# Fitting an antibody to an S4 domain protein

The surface covered by this antibody is built from strands, with loops and helices at its edges. It mixes nonpolar side chains with charged ones and leaves several backbone groups open to hydrogen bonding. It belongs to an RNA-binding S4 domain-containing protein from Alphaproteobacteria, and the binder is an Fv made of heavy and light variable domains.

Target sequence: MSKMTEQDSLRVDKYLWFARFFKTRSLATKRANGGRIRINGNKIKKSSDTVRIGDILTFAQGNEIRVIRVLNLGTRRGPAQEAQSLYEDITPNEDTDEATRDKLLAKM

Starting design: VH: QVQLVQSGAEVKKPGASVKVSCKAFGYTFTKYEIHWVRQAPGQGLEWVGWINLGNGETNYAQKFQGRVTMTRDTSISTAYMELSRLRSDDTAVYYCARKYVGRHHLDIWGQGTMVTVSS VL: DIQMTQSPSSVSASVGDRVTIACRASESINLVLNWYQQRPGKAPQLLIYAADLLQSGVPSRFSGSGSGTDFTLTINSLQPEDFATYYCQQLLGGLSTFGGGTKLEIK

Predicted structure:
């Protein structure tokens, strides 16, 4: 019936570190515990809350708000190309359709 | 008014080289990759490679290793693809297309450059 | 390299028809699957990215679905401008491959 992958979910702090959004695992954990992360529009409660492939994450990175779709969970913090393959960046930017940007920001 | 404008058609003899340009308008050039994709007459799309416009890193399809060089000039927002030791089966339309770093799709394409290789 | 297999290679249909085009990857690409439309004599244009996200300006009669290895592009209520060639593409791990294309022709 449904196929199970080897890993169905991953802690959000570990995921953000694997994807290279934060330099260290402890920084990722600190930012996740700060409560400024949403998974599919819902605020997380703790850094060990999990993400799955297809989830939409919204989070602060420095002075920016990032919006990404989880494409793969990963198994390690690899080089930049590997890290980029874990997500699709859907953060609105100057080159993006304004309607898409407004829709995404409204979900935050 | 985001667009990619490519250089004009080229006719070359076997053994020559060709250098196609792709000039970007209306967006921050260095936040993107440029991918090159070719299409022989009546055939499908074939990926050639990419260049990161911010740092100059390149990656080429194995088929083109040793014959293709991709470069950029950030001061004029232009990417280049040079293909050497041309042969008749390199006859194709060559497209440039952009990819935002951190995204995984080609959202804006140039108009294409016809390269004809004939004796 | 990941191989992308499109089917059918061509399809004949009428205005108003519903058409489904399939794309299969030789190994899992999760959601990293794009669809492009190429009208005769024109550059390709992005339709769908990340398997099911519609590019800005693309009509809602286009939809994508699938994950892993099996993907589908669906066009509801075909219009005259939809008669074109459609390509799937994967872009995983810094490499890319396109499917062989599906030519959609007027019946």
């Amino acid at each position: 019936m449904s196929k199970m992958t080897e890993q169905d979910s991953l802690r959000v702090d570990k995921y953000l570190w694997f994807a290279r959004f934060f330099k260290t695992r402890s920084l990722a954990t600190k930012r996740a515990n700060g409560g400024r992360i949403r998974i599919n529009g819902n605020k997380i409660k703790k850094s060990s809350d999990t993400v799955r492939i297809g989830d939409i994450l919204t989070f602060a990175q420095g002075n920016e708000i990032r919006v990404i779709r989880v494409l793969n969970l990963g198994t390690r913090r690899g080089p930049a190309q590997e890290a980029q393959s874990l997500y699709e960046d859907i953060t609105p930017n100057e080159d993006t359709d304004e309607a898409t940007r407004d829709k995404l920001l409204a979900k935050m | 008014q985001v667009q990619l404008v490519q250089s004009g058609a080229e006719v070359k003899k076997p053994g020559a080289s060709v250098k196609v340009s792709c000039k970007a308008f209306g967006y921050t050039f260095t936040k993107y990759e440029i991918h090159w994709v070719r299409q022989a007459p009546g055939q499908g799309l074939e990926w050639v490679g990419w260049i990161n416009l911010g740092n100059g890193e390149t990656n080429y399809a194995q088929k083109f290793q040793g014959r293709v060089t991709m470069t950029r000039d950030t001061s004029i927002s232009t990417a280049y693809m040079e293909l050497s030791r041309l042969r008749s089966d390199d006859t194709a339309v060559y497209y440039c297309a952009r990819k935002y770093v951190g995204r995984h799709h080609l959202d804006i394409w140039g108009q294409g450059t016809m390269v004809t290789v004939s004796s | 390299d990941i191989q992308m297999t499109q089917s059918p290679s061509s399809v004949s249909a009428s205005v108003g028809d519903r058409v489904t085009i399939a794309c299969r990857a030789s190994e899992s690409i999760n959601l990293v699957l794009n669809w492009y439309q190429q009208r005769p004599g024109k550059a390709p244009q992005l339709l769908i990215y990340a398997a099911d996200l519609l590019q800005s300006g693309v009509p809602s009669r286009f939809s994508g679905s699938g994950s892993g290895t099996d993907f589908t592009l669906t066009i509801n209520s075909l219009q005259p401008e939809d008669f074109a060639t459609y390509y799937c593409q994967q872009l995983l791990g810094g490499l890319s491959t396109f499917g062989g294309g599906t030519k959609l022709e007027i019946k």

Residues are numbered sequentially along each chain, without an antibody numbering scheme. At the start, heavy CDR-H3 lies along the target from Gln84 to Thr91, while light CDR-L1 and CDR-L2 cover the area around target Ile53, Arg69 and Leu71. Each step makes one replacement in the template, meaning the best design so far. However plausible they look, all structures and binding effects here are computed, not measured.

## 1. Heavy H104Q

With heavy H104Q, would the antibody hold the target more firmly? No, it is predicted to hold less firmly.

Heavy His104, in CDR-H3, rests against target Leu71 and Glu88 and hydrogen-bonds to the backbone of target Gln84 and Tyr87. Its own backbone bonds to target Glu88. The glutamine variant cannot be placed reliably. Glutamine also forms hydrogen bonds, but probably cannot reproduce the ring's combination of shape and bonding geometry. The template keeps histidine.

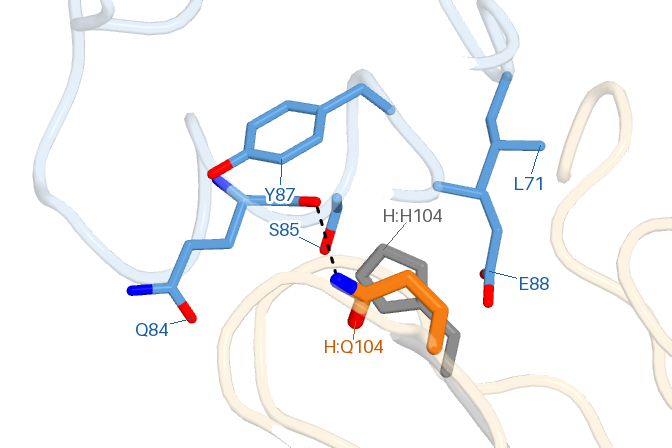
Heavy H104Q is shown with the old side chain in gray, the new one in orange, and target Leu71, Gln84, Ser85, Tyr87 and Glu88 in blue. Throughout, dashed lines are the polar contacts of just the one model drawn; some don't hold up in repeat predictions, and the text doesn't count them.

## 2. Heavy H104Y

How, does heavy H104Y change binding? It severely erodes predicted binding.

Tyrosine retains an aromatic ring, yet no trustworthy bound arrangement emerges. Its larger ring and distant hydroxyl may not fit where histidine reaches the target backbone, so aromatic character alone seems insufficient. The replacement is dropped.

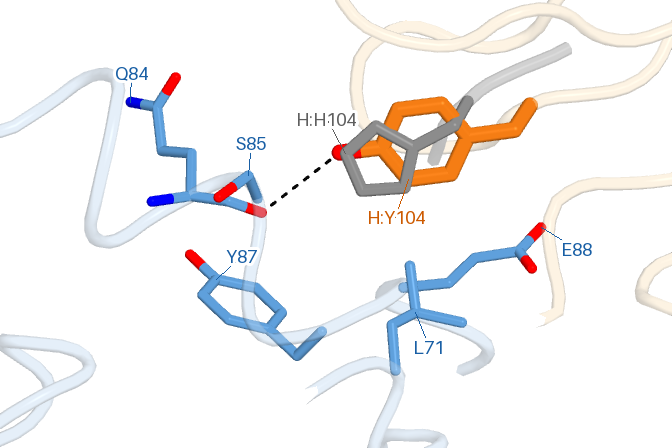
Heavy H104Y is shown beside target Leu71, Gln84, Ser85, Tyr87 and Glu88.

## 3. Heavy Y27K

Does heavy Y27K cost anything in binding? No, predicted binding holds about level.

Heavy Tyr27, in CDR-H1, only grazes target Asp95, and lysine does the same. Opposite charges might suggest a salt bridge, but none appears at this edge of the interface. The template stays as it is.

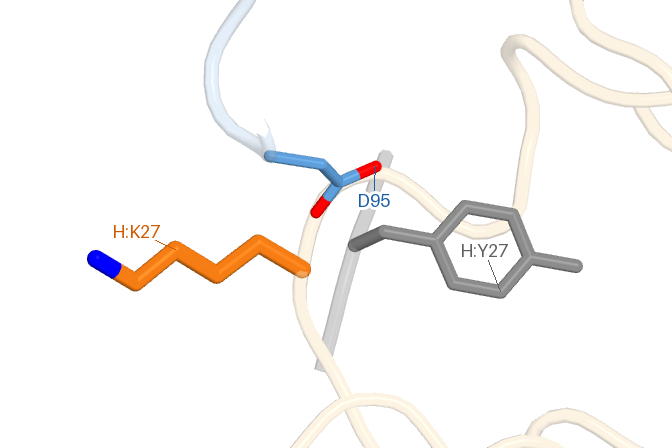
Heavy Y27K is shown with target Asp95.

## 4. Light V32I

Does light V32I improve or worsen binding? Neither; it looks neutral in the prediction.

Light Val32, in CDR-L1, lies against target Leu71. Isoleucine, one carbon larger, keeps that contact and reaches target Ser85. Elsewhere, light Leu53 gains packing against target Arg69, while light Asn30 loses its hydrogen bond to the backbone of target Leu71. The gains and the loss may cancel, and valine stays.

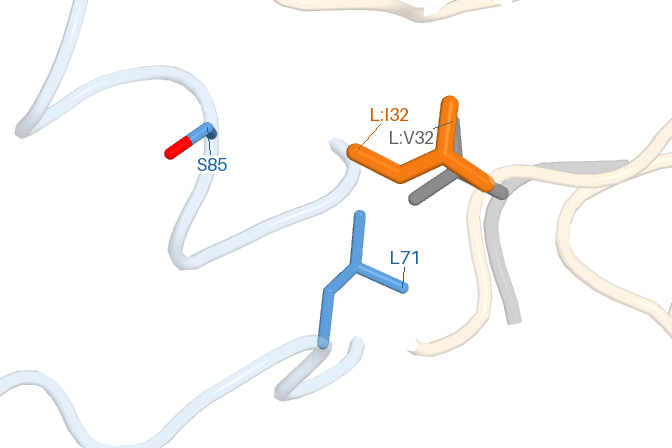
Light V32I is shown with target Leu71 and Ser85.

## 5. Heavy R103K

Would heavy R103K give a firmer hold on the target? No, the modelled hold is far weaker.

Heavy Arg103, in CDR-H3, lies against target Asp89 and hydrogen-bonds to the backbone of target Asp89 and Thr91. Lysine preserves the positive charge, but its variant has no dependable placement. Charge alone therefore seems not to make a safe substitute, although the contacts do not establish why the loss is so large. Arginine remains.

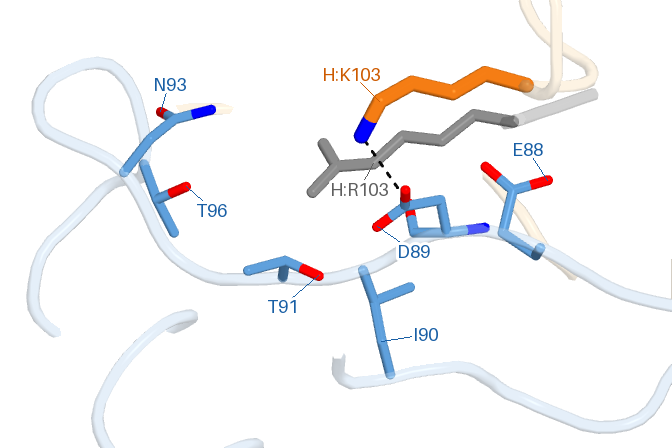
Heavy R103K is shown near target Glu88, Asp89, Ile90 and Thr91.

## 6. Heavy Y27G

What does heavy Y27G do to binding? It leaves computed binding about as it is.

Glycine removes the whole side chain, yet the position still brushes target Asp95. With tyrosine, lysine and glycine performing alike, this side chain appears to contribute little. The template keeps tyrosine.

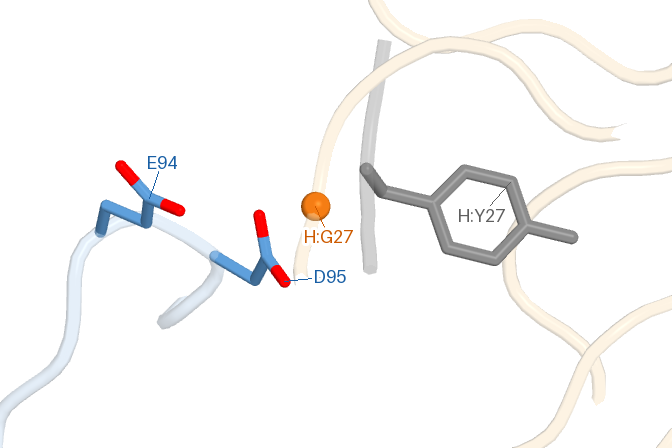
Heavy Y27G is shown with target Glu94 and Asp95.

## 7. Heavy R103G

Is there a binding cost to heavy R103G? No, binding is expected to stay about the same.

Glycine gives up arginine's bonds to target Asp89 and Thr91 and only skims target Glu88. Meanwhile, heavy Tyr100 comes to rest against target Asp89, which may compensate. Arginine's bonds thus look dispensable, and their loss alone cannot explain the lysine result. With no gain, the template is unchanged.

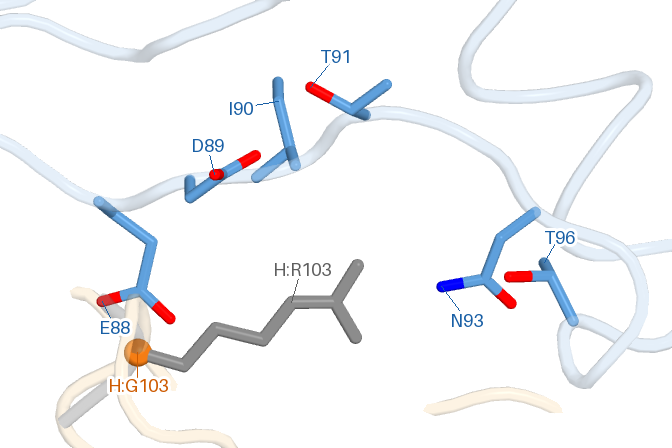
Heavy R103G is shown near target Glu88, Asp89, Ile90 and Thr91.

## 8. Light L31I

Is binding better or worse with light L31I? It is predicted to be better.

Light Leu31, in CDR-L1, sits against target Ile53, Arg69 and Leu71, and isoleucine has the same partners, so the contacts alone do not explain the gain. Branching closer to the backbone may fit this largely nonpolar patch more snugly or steady the loop. Light Ile31 enters the template.

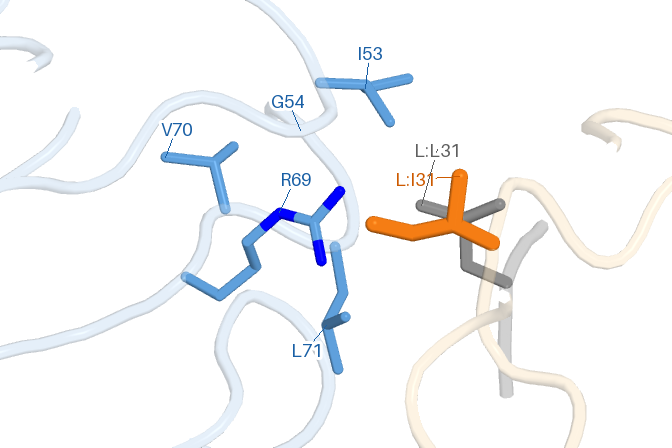
Light L31I is shown with target Ile53, Gly54, Arg69, Val70 and Leu71.

## 9. Light N30S

If the template carried light N30S, would it grip more firmly? No, far less firmly, according to the prediction.

In the current template, light Asn30 of CDR-L1 touches target Met4 and Ile53, and hydrogen-bonds to target Asn72 and the backbone of target Leu71. The serine variant's position on the target is uncertain. Serine is polar too, but its short hydroxyl side chain probably cannot bridge both partners as an amide does. Asparagine is retained.

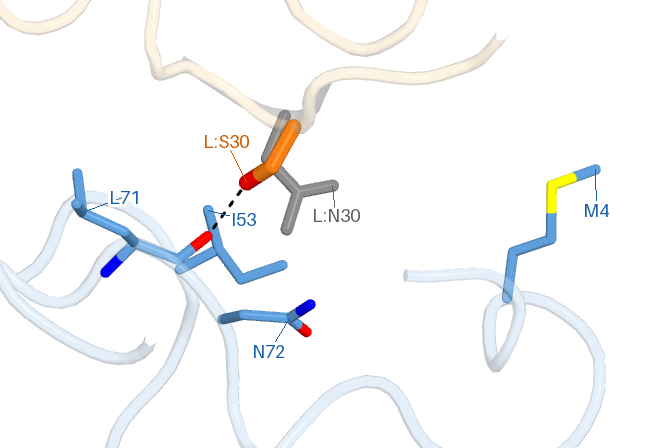
Light N30S is shown with target Met4, Ile53, Leu71 and Asn72.

## 10. Heavy V101Y

How does heavy V101Y affect binding? It boosts predicted binding.

Heavy Val101, in CDR-H3, scarcely reaches target Gln84. Tyrosine packs against that helix residue, and the backbone of neighbouring heavy Gly102 gains a hydrogen bond to it as well. The broad ring plausibly fills space that valine leaves open. Heavy Tyr101 is carried forward.

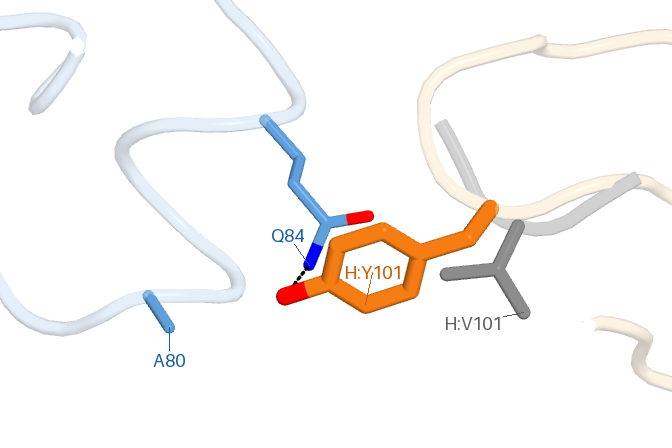
Heavy V101Y is shown with target Ala80 and Gln84.

## 11. Heavy R103Y

Does heavy R103Y sacrifice any binding? Yes, the computed loss is large.

Arginine still bonds to the backbone of target Asp89 and Thr91 in the template, whereas tyrosine yields no convincing complex. Since glycine is tolerated in an earlier template, an ill-fitting side chain, whether lysine or tyrosine, may be more disruptive here than none at all. Arginine stays.

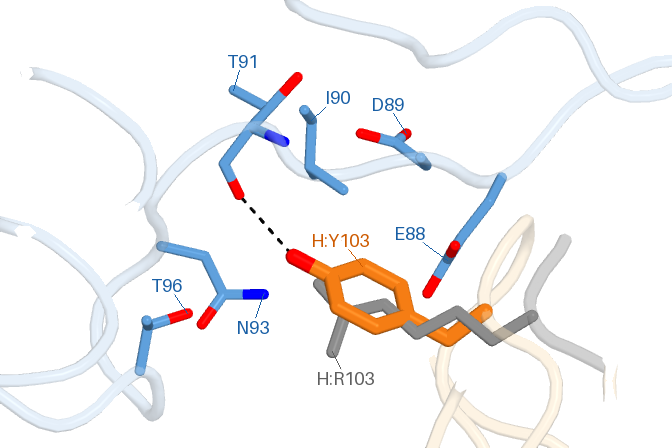
Heavy R103Y is shown near target Glu88, Asp89, Ile90 and Thr91.

## 12. Light L53W

Does light L53W help or harm binding? It greatly harms modelled binding.

Light Leu53, in CDR-L2, leans on target Arg69. Tryptophan keeps that contact and adds target Ile56 and Ile90, but heavy His104 loses its backbone hydrogen bond to target Glu88. The bulky ring may shift the target against CDR-H3, so that extra local packing comes at the expense of the overall fit. The template keeps leucine.

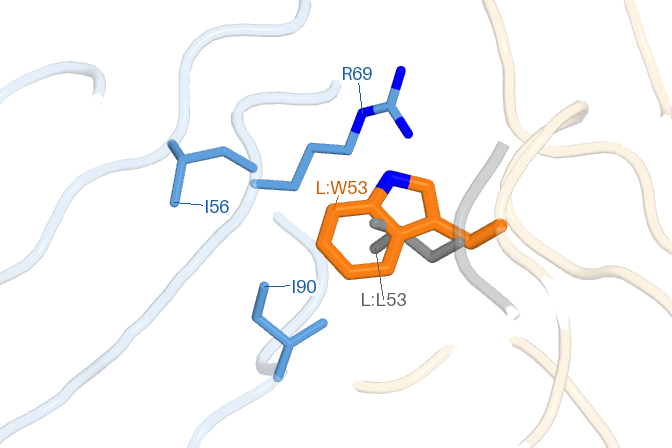
Light L53W is shown with target Ile56, Arg69 and Ile90.

## 13. Heavy R98N

Would the antibody bind more firmly with heavy R98N? No, it is expected to bind about as firmly as before.

Heavy Arg98, at the base of CDR-H3, makes only glancing contact with target Asp95, and asparagine has no consistent target partner. Light Leu92 gains contact with target Met1, while light Ser56 loses a hydrogen bond to target Asp97. These peripheral changes seem to be minor or to offset each other, and the replacement is not kept.

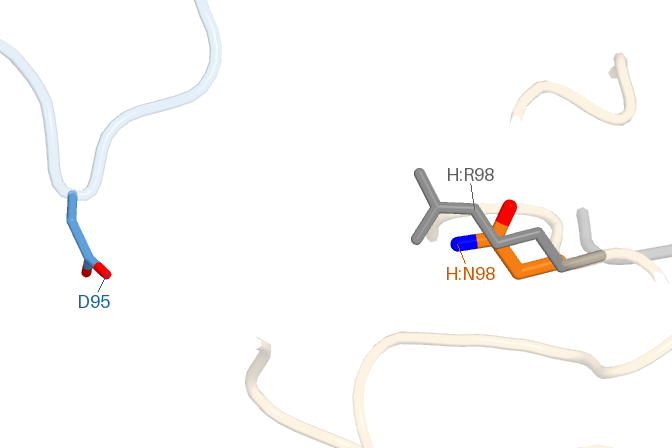
Heavy R98N is shown with target Asp95.

## 14. Light N30M

In brief, how does light N30M alter binding? It erodes predicted binding.

Methionine rests against target Leu71 but lacks asparagine's hydrogen bonds to that residue's backbone and to target Asn72. Heavy His104 also loses its packing against target Leu71, and light Ile31 its packing against target Ile53. Together with the serine result, this suggests that the amide helps align the surrounding interface. Asparagine remains in the template.

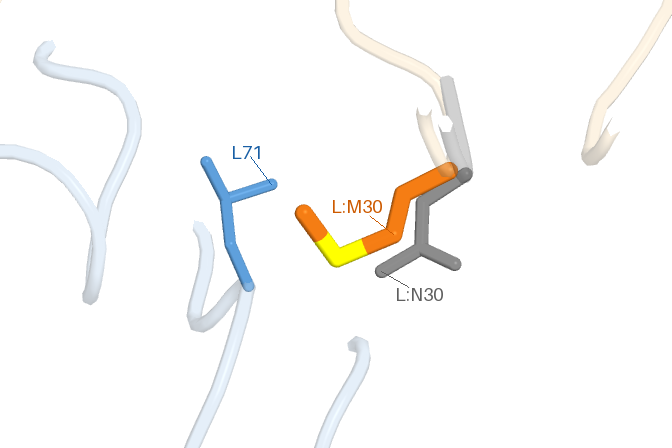
Light N30M is shown with target Leu71, with the old binder laid onto the new pose.

## 15. Heavy G102Q

Does heavy G102Q cost any binding? No, it brings a predicted gain.

Heavy Gly102, in CDR-H3, uses its backbone to bond to target Gln84 and to the backbone of target Asp89. Glutamine loses the first bond and keeps the second, while adding hydrogen bonds to target Arg66 and Tyr87 and packing against that tyrosine. An amide that both donates and accepts hydrogen bonds probably suits these polar strand residues. Heavy Gln102 joins the template.

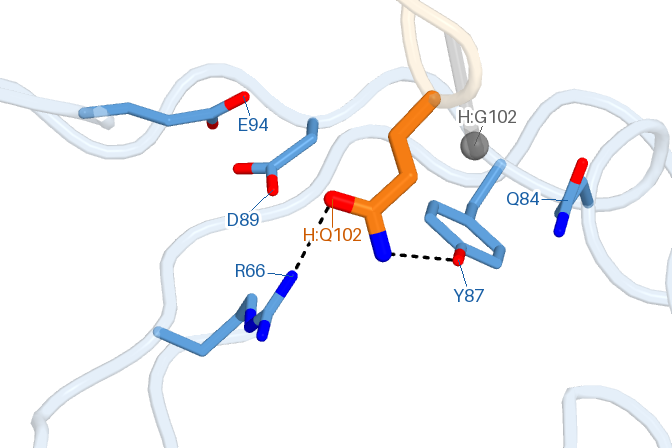
Heavy G102Q is shown with target Arg66, Gln84, Tyr87, Asp89 and Glu94.

## The resulting design

The best design carries light L31I + heavy V101Y + heavy G102Q. It is predicted to bind far better than the starting design, and its interface is modelled with confidence.

Final design: VH: QVQLVQSGAEVKKPGASVKVSCKAFGYTFTKYEIHWVRQAPGQGLEWVGWINLGNGETNYAQKFQGRVTMTRDTSISTAYMELSRLRSDDTAVYYCARKYYQRHHLDIWGQGTMVTVSS VL: DIQMTQSPSSVSASVGDRVTIACRASESINIVLNWYQQRPGKAPQLLIYAADLLQSGVPSRFSGSGSGTDFTLTINSLQPEDFATYYCQQLLGGLSTFGGGTKLEIK

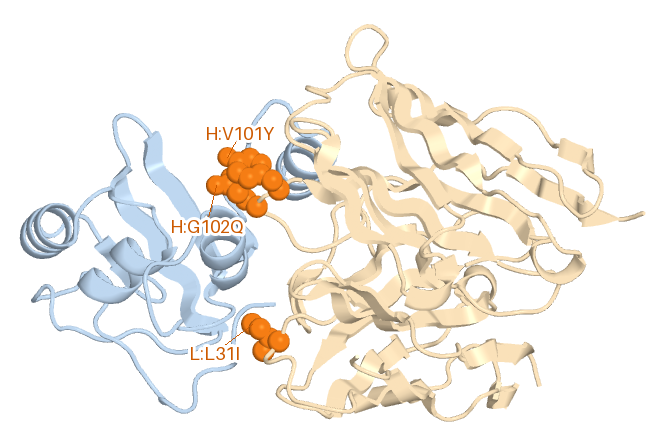
The whole final complex is shown with the target in pale blue, the binder in pale orange, and the side chains that differ from the start as orange spheres.

## What this target wants

The predictions favor a heavy CDR-H3 that follows the target's backbone around Tyr87 to Thr91 and reaches the side chains nearby. That means a broad ring at heavy 101 against target Gln84, glutamine at heavy 102 for target Arg66 and Tyr87, and histidine at heavy 104 for both packing and backbone bonds. Arginine suits heavy 103, though glycine does about as well in the starting design. Heavy His105 bonds to target Glu88 but is untested.

On the light chain, they favor asparagine at 30 to bridge target Leu71 and Asn72, isoleucine at 31 against target Ile53, Arg69 and Leu71, and valine or isoleucine at 32. Target Arg69 also meets light Leu53 and forms a salt bridge with the untested light Asp52.

The replacements to avoid, as predicted, are glutamine or tyrosine at heavy 104, lysine or tyrosine at heavy 103, serine or methionine at light 30, and tryptophan at light 53. Those tried at peripheral heavy 27 and 98 make little difference. Overall, the predictions favor refining nonpolar fit and extending small residues toward nearby partners, while preserving the hydrogen bonds of heavy His104 and the amide of light Asn30.